# A helical minibinder against ribosome-binding factor A

A phenylalanine juts from a helix of ribosome-binding factor A, a bacterial protein that helps the small ribosomal subunit mature. The starting design, a 74-residue minibinder, lays two helices across this ring and the neighboring strands and loops. All structures and effects here come from computational prediction, and none has been confirmed by experiment.

Target sequence: MPGRPQRVGDQIRAELSTLLLRSVRDPAVRLVTLTHVQLSRDLQHARVYYTAPIDASKVETQRGLRRATTFLRSHLGRRMRLRHVPELTFVYDDSFEREQRIAQVLEELHMNAPQSEDNGDNGDDSSTD

Starting binder: SEEEELIRDLRESVRNLKKQYINLVVKYISFVKKNPGGSASKLAKKFFRRAERQFKIRMENYREKLDVVLEKLQ

Folding the sequences together gives this model.
């Protein structure tokens, strides 16, 4: 079962998602999605993972999130009734892109490998043609 | 309008995400067909499952945003 930091982190993700959706009008962060939150054990630091559309500027998105941080923390504390609102650090979540790159590398290695056994048609010395 | 432009941008983002996912699925299927039951296929399945989870999370988040924007047009 997830511990308290993970449960609170999941709640933070949900609340921040709602705030970004309904309360923040900055166009730089309009299409941002929050994928998960890693909250420290002492509940003082939250690493908030996010994505943006492929054509969005990563720099402008990060700047927009920084501009919104004070607003987000203030409202987060109010909505969750936290004694101490964690510091928020926004981190781009590149996991989907990494999985695509790994898949591409695997495909390139397979395409460049000699084709002797897997086809069953090597038309050479392993069987009589 | 601003809302109509946002809807277009969200729909384009969803379309692009779907394209990325379809390309990944095609690569995964091709790799598994050429490497049945091997260690490399098990590794590729692991990466595919992680990518599928990330795709579903991102799709749900775009759906939520689209629903909110459409509600504002009411």
């Amino acid at each position: 079962m997830p511990g308290r930091p993970q449960r609170v982190g999941d709640q933070i993700r949900a609340e921040l998602s709602t705030l970004l959706l309904r309360s923040v009008r900055d166009p730089a962060v309009r299409l941002v999605t929050l994928t998960h939150v890693q909250l420290s054990r002492d509940l003082q630091h939250a690493r908030v993972y996010y994505t943006a559309p492929i054509d969005a500027s990563k720099v402008e998105t990060q700047r927009g999130l920084r501009r919104a941080t004070t607003f987000l923390r203030s409202h987060l504390g109010r909505r969750m009734r936290l004694r101490h609102v964690p510091e928020l650090t926004f981190v781009y979540d590149d996991s989907f892109e990494r999985e695509q790159r790994i898949a591409q590398v695997l495909e390139e290695l397979h395409m460049n490998a000699p084709q002797s056994e897997d086809n069953g048609d090597n038309g050479d010395d392993s069987s009589t043609d | 309008s601003e809302e109509e432009e946002l809807i277009r941008d969200l729909r384009e983002s969803v379309r692009n995400l779907k394209k990325q996912y379809i390309n990944l699925v095609v690569k995964y299927i091709s790799f598994v067909k050429k490497n049945p039951g091997g260690s490399a296929s098990k590794l590729a399945k692991k990466f595919f499952r992680r990518a599928e989870r990330q795709f579903k999370i991102r799709m749900e988040n775009y759906r939520e945003k689209l629903d909110v924007v459409l509600e504002k047009l009411q």

Each variant is built on, and compared with, the best design so far, called the incumbent. Edits always refer to binder residues.

## The second helix and its neighbors

The first variant makes Q54→D in helix 2, where the glutamine hydrogen-bonds to target S95 and rests against target F96. The edit is predicted to destabilize the complex, and no reliable binding arrangement emerges. Aspartate is shorter and may bring unwelcome negative charge close to target D93 and E99.

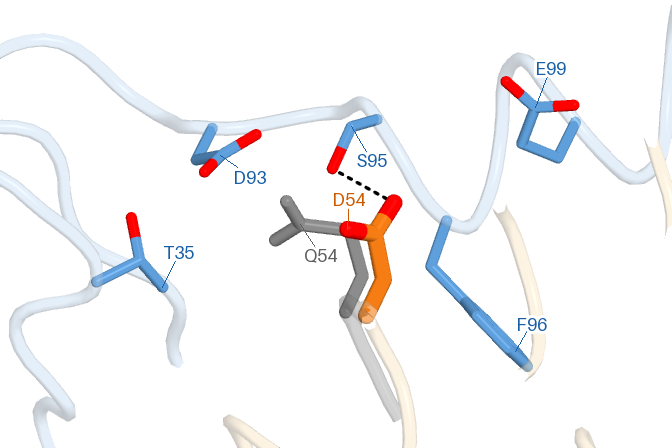
Q54→D near target S95 and F96, with the old side chain gray, the new one orange and target residues blue. Throughout, dashed lines are the polar contacts of just the one model drawn; the description keeps to bonds found in a majority of the models.

Farther along comes K65→R. The lysine lies against target L21, L31 and T33 and hydrogen-bonds to the backbone of target R30 and V32. Arginine is predicted to destabilize the complex, leaving the binder's placement uncertain. The charge is preserved, so its broader tip perhaps fits this niche poorly.

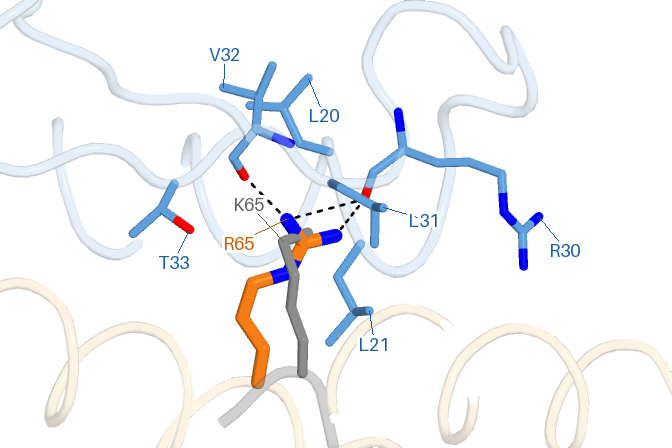
K65→R beside target L21, R30, L31, V32 and T33.

R58→W replaces an arginine that touches target T51 and F96, hydrogen-bonds to the target's D93 backbone and pairs with its E97. The predicted effect is destabilizing, with no dependable docking. A rigid, neutral ring probably cannot reproduce those polar links.

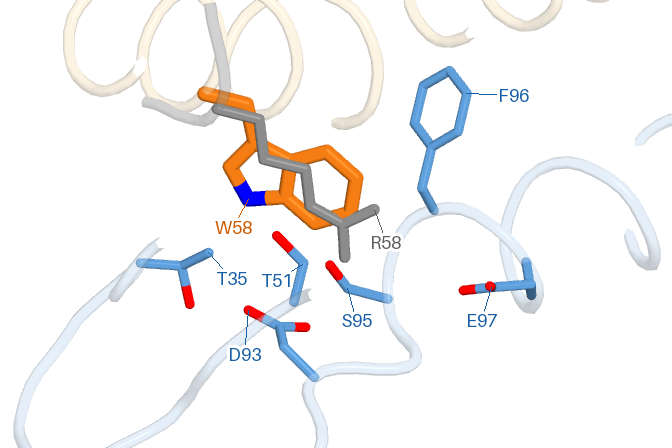
R58→W among target T51, D93, F96 and E97.

Y62→A removes a ring that leans on target T33. This is predicted to destabilize the complex, and the model finds no convincing arrangement. The tyrosine may fill space or brace neighbors in ways its contact alone does not reveal.

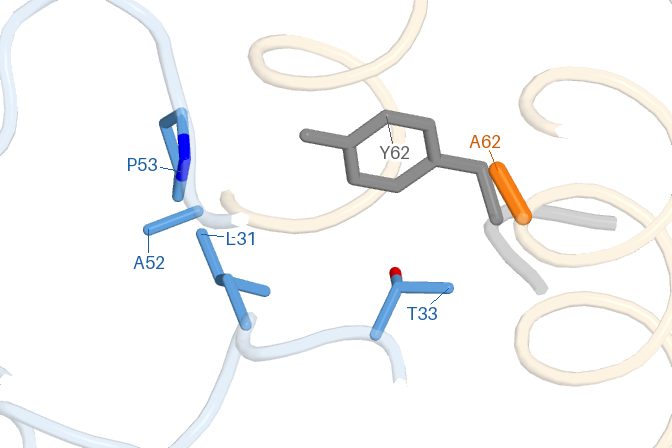
Y62→A near target L31, T33 and P53.

The next variant combines S13→L in helix 1, where serine touches target P53, with R50→M in helix 2, where arginine forms a salt bridge with target E99. Together they are predicted to destabilize the complex, and the docking becomes uncertain. Crowding at the proline or loss of the charge pair could each be responsible.

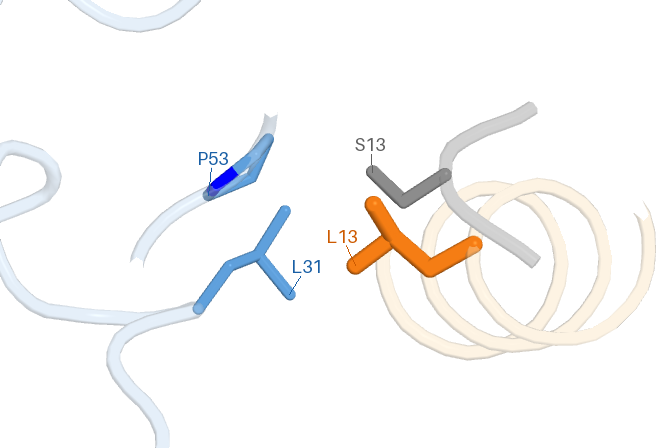
S13→L beside target L31 and P53.

## Along the target's helix

F31→S, late in helix 1, removes a ring lying against target L106 and H110. Predicted stability is essentially unchanged, and the edit is not kept. Serine only grazes the histidine, suggesting that the ring is dispensable here.

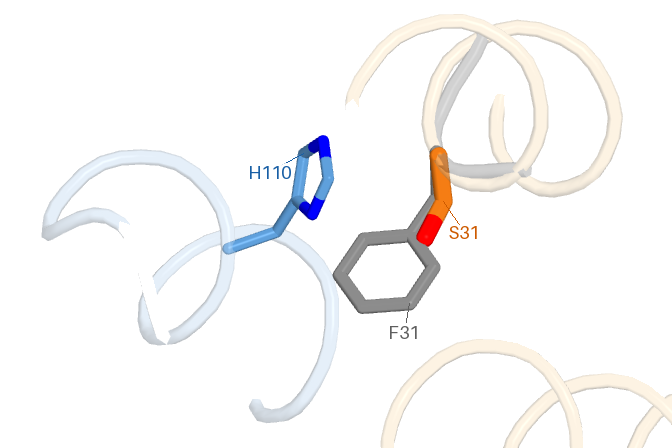
F31→S near target H110, with the old binder overlaid on the new pose.

R50→K and R58→K are tried together, replacing the arginines that pair with target E99 and E97. The pair is predicted to destabilize the complex, with no trustworthy placement. Both charges survive, so arginine's reach or hydrogen-bonding geometry likely matters at one position or both.

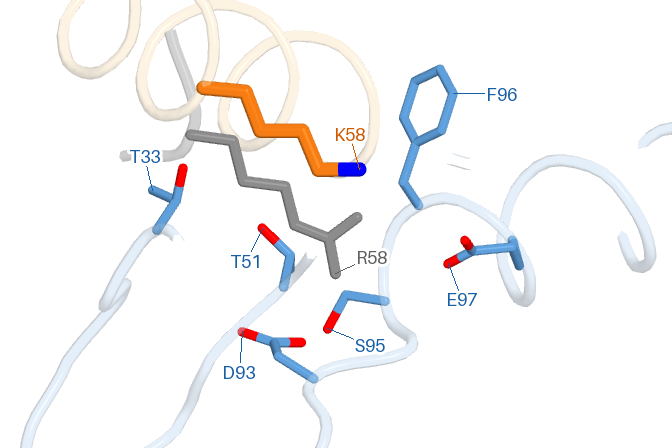
R58→K near target T51, D93, F96 and E97.

Y28→L changes a helix 1 tyrosine that has no consistent target contact. Leucine is predicted to stabilize the complex, and this variant becomes the incumbent. It settles against target A103, while binder L24 gains contact with target E99 and binder R58 loses its salt bridge. A compact nonpolar side chain plausibly lets the helices nest better.

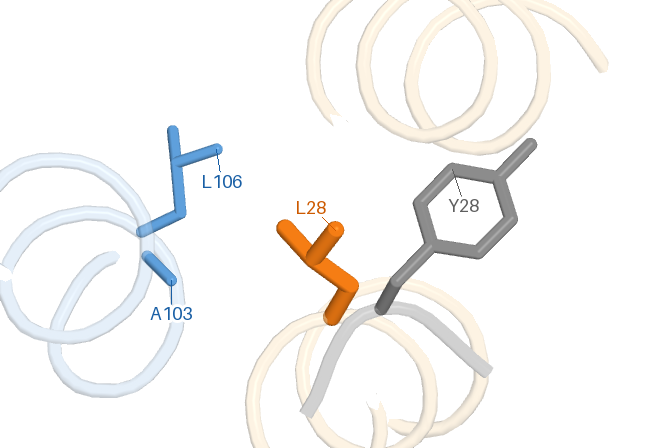
Y28→L beside target A103 and L106.

K34→A shortens a lysine at the end of helix 1 that, in the incumbent, touches target H110 and hydrogen-bonds to the target's E107 backbone. The prediction is a destabilized complex. Alanine makes no lasting contact, and binder N35 loses backbone hydrogen bonds to the target, so the lysine may secure this end of the interface.

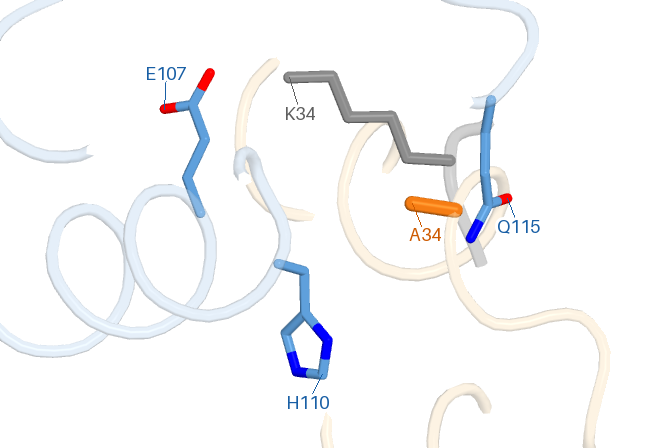
K34→A near target E107 and H110.

## The first helix and the target's loops

L6→Y alters an early helix 1 residue resting against target R30. The edit is predicted to stabilize the complex and is carried forward. Tyrosine touches target R30 and L31 and hydrogen-bonds to the R30 backbone, and binder K65 regains its own bond to that backbone. This loop may prefer a partner with some polar character.

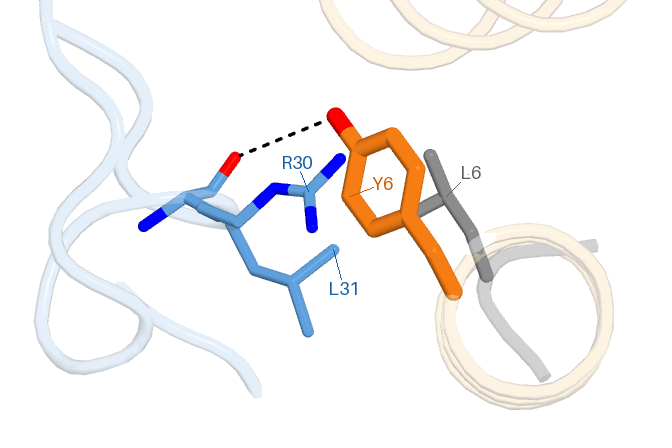
L6→Y beside target R30 and L31.

E12→R reverses the charge of a helix 1 glutamate lying close to target D55. With arginine predicted to stabilize the complex, the variant takes over as incumbent. A salt bridge to that aspartate replaces a likely repulsion, the simplest explanation for the gain. Binder R58 also picks up a hydrogen bond to the target's A52 backbone.

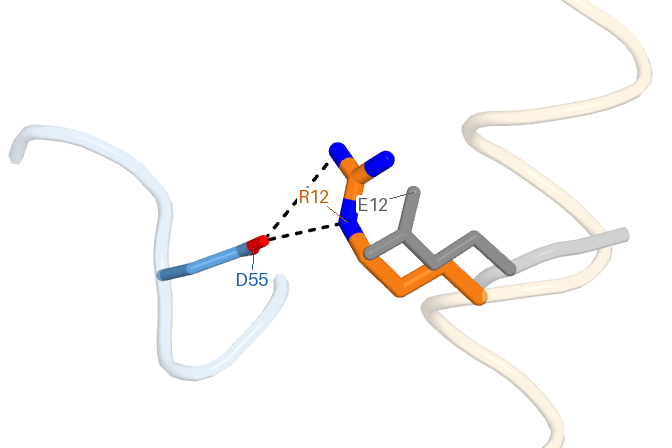
E12→R beside target D55.

## The middle of the interface and the binder's loop

R50→S revisits the helix 2 arginine that lies along target E99 and pairs with it. Serine is predicted to destabilize the complex. It still hydrogen-bonds to the glutamate, but the salt bridge is gone, and binder L43 and F47 lose touch with target L106. A short neutral group seems a poor substitute for the charged arm.

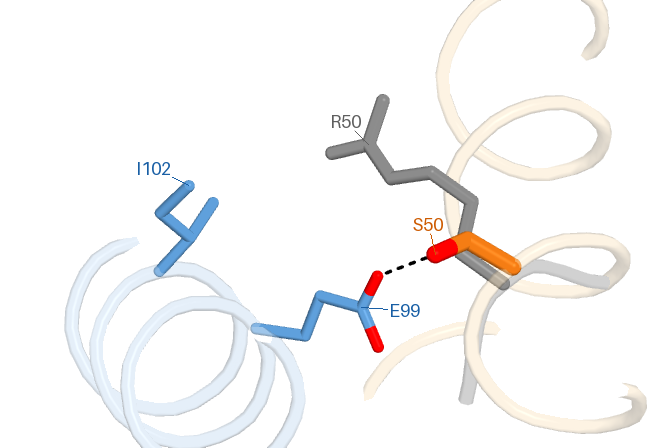
R50→S near target E99 and I102.

G38→S adds a side chain in the binder's connecting loop, where glycine has no regular target contact. The edit is predicted to leave stability about the same and is set aside. Serine merely brushes target S116, probably too peripheral a contact to help.

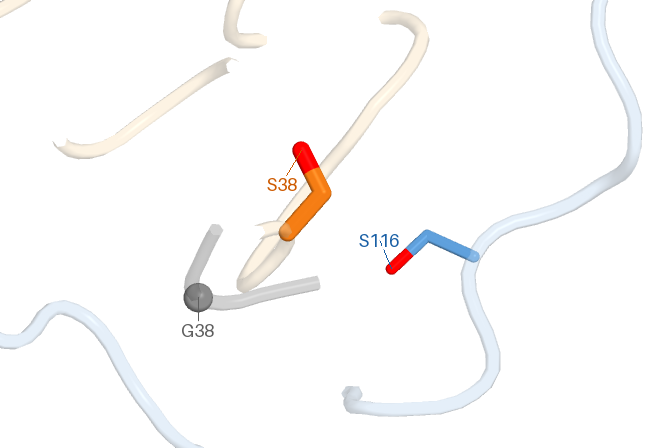
G38→S near target S116, with the old binder superimposed on the new pose.

S13→N enlarges the helix 1 serine that touches target P53. This edit is predicted to destabilize the complex. Asparagine still meets the proline, but binder R58 loses its bond to the target's A52 backbone. Space may be tight, which would also fit the earlier variant containing leucine here.

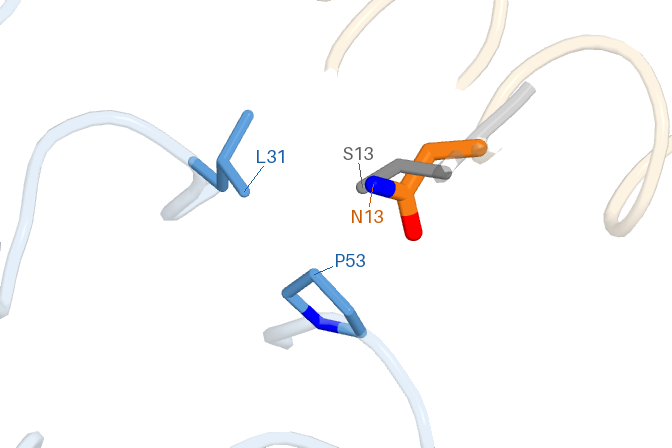
S13→N beside target L31 and P53.

R58→Y replaces an arginine that now contacts target T33 and T51 and hydrogen-bonds to the target's A52 backbone. It is predicted to destabilize the complex severely. Tyrosine retains only the T51 contact, and binder K65 lets go of target R30. Considering the tryptophan and lysine variants too, this spot appears to need arginine's flexible reach and multiple hydrogen-bond donors.

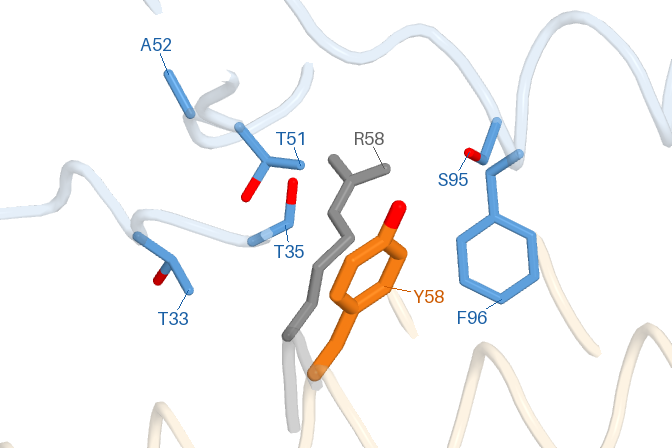
R58→Y among target T33, T51, A52 and F96.

F47→V and Q54→M arrive together in helix 2. The phenylalanine contacts target I102 and L106, while the glutamine touches target F96 and hydrogen-bonds to target D93 and S95. The combination is predicted to stabilize the complex, and both edits join the incumbent. Valine meets target E99 and I102, and methionine lies against target T35 and F96. Closer nonpolar packing may outweigh the lost hydrogen bonds, though neither edit can be credited separately.

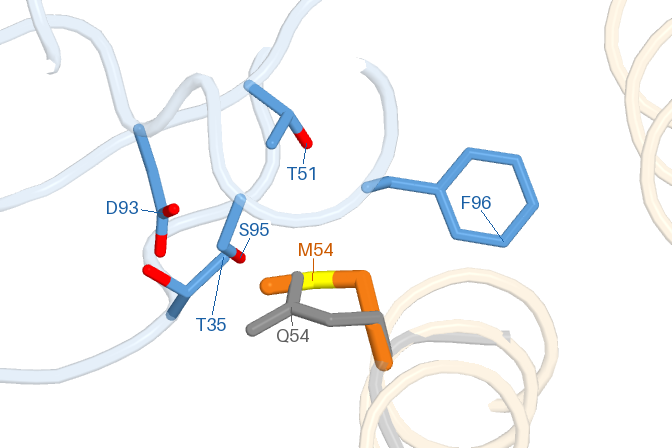
Q54→M among target T35, D93, S95 and F96.

## The binder's two ends

E71→I, near the end of helix 2, replaces a glutamate paired with target R22. Predicted stability hardly moves, and the incumbent stays. Isoleucine finds no stable contact, so this salt bridge, at the edge of the site, apparently contributes little.

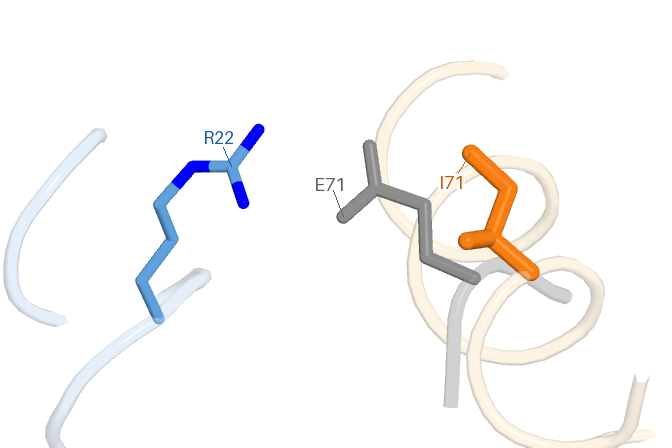
E71→I near target R22.

Y6→Q exchanges the helix 1 tyrosine that now rests against target R30 and L31. The complex is predicted to be about as stable as before, and tyrosine is retained. Glutamine touches only R30, which suggests that the earlier gain over leucine need not depend on a ring.

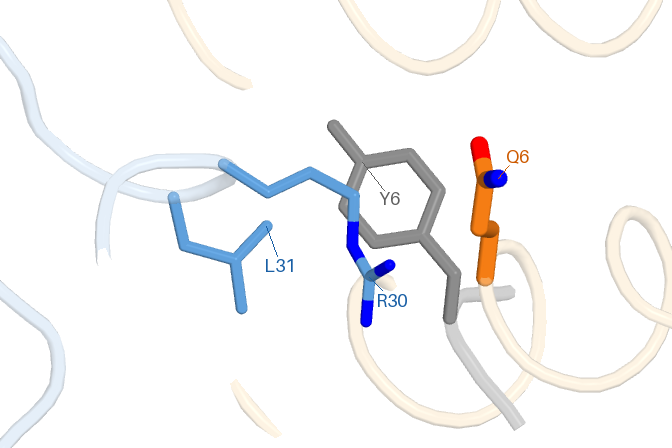
Y6→Q beside target R30 and L31.

## What this target wants from a binder

The best design carries L6→Y, E12→R, Y28→L, F47→V and Q54→M. It is predicted to form a much more stable complex than the starting design, with a confidently modelled interface.

Final binder: SEEEEYIRDLRRSVRNLKKQYINLVVKLISFVKKNPGGSASKLAKKVFRRAERMFKIRMENYREKLDVVLEKLQ

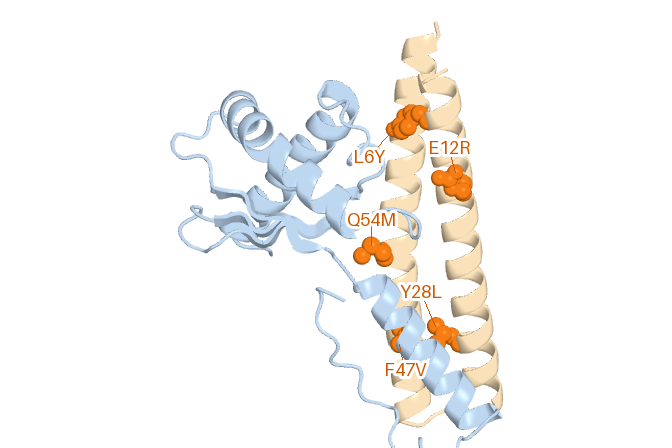
The final complex, with the target pale blue, the binder pale orange and side chains that differ from the start as orange spheres.

The predictions favor a largely nonpolar center. Binder L17, Q20, Y21, A51 and M54 surround target F96, while binder L28 and V47 meet target A103 and I102. Support for V47 and M54 applies only to the pair.

Around that center, they favor specific polar partners: binder R58 toward target T51 and A52, binder K65 on the backbone of target R30 and V32, and binder R12 and R50 opposite target D55 and E99. They also favor keeping the binder's K34, Y62 and small S13, with tyrosine or glutamine at position 6. Binder positions 31, 38 and 71 tolerate the substitutions tried.

The predictions argue against acidic side chains at binder positions 12 and 54, aromatic rings at 58, extra bulk at 13, and trimming 34, 50 or 62. Even swaps that preserve charge deserve caution, as arginine at 65 shows.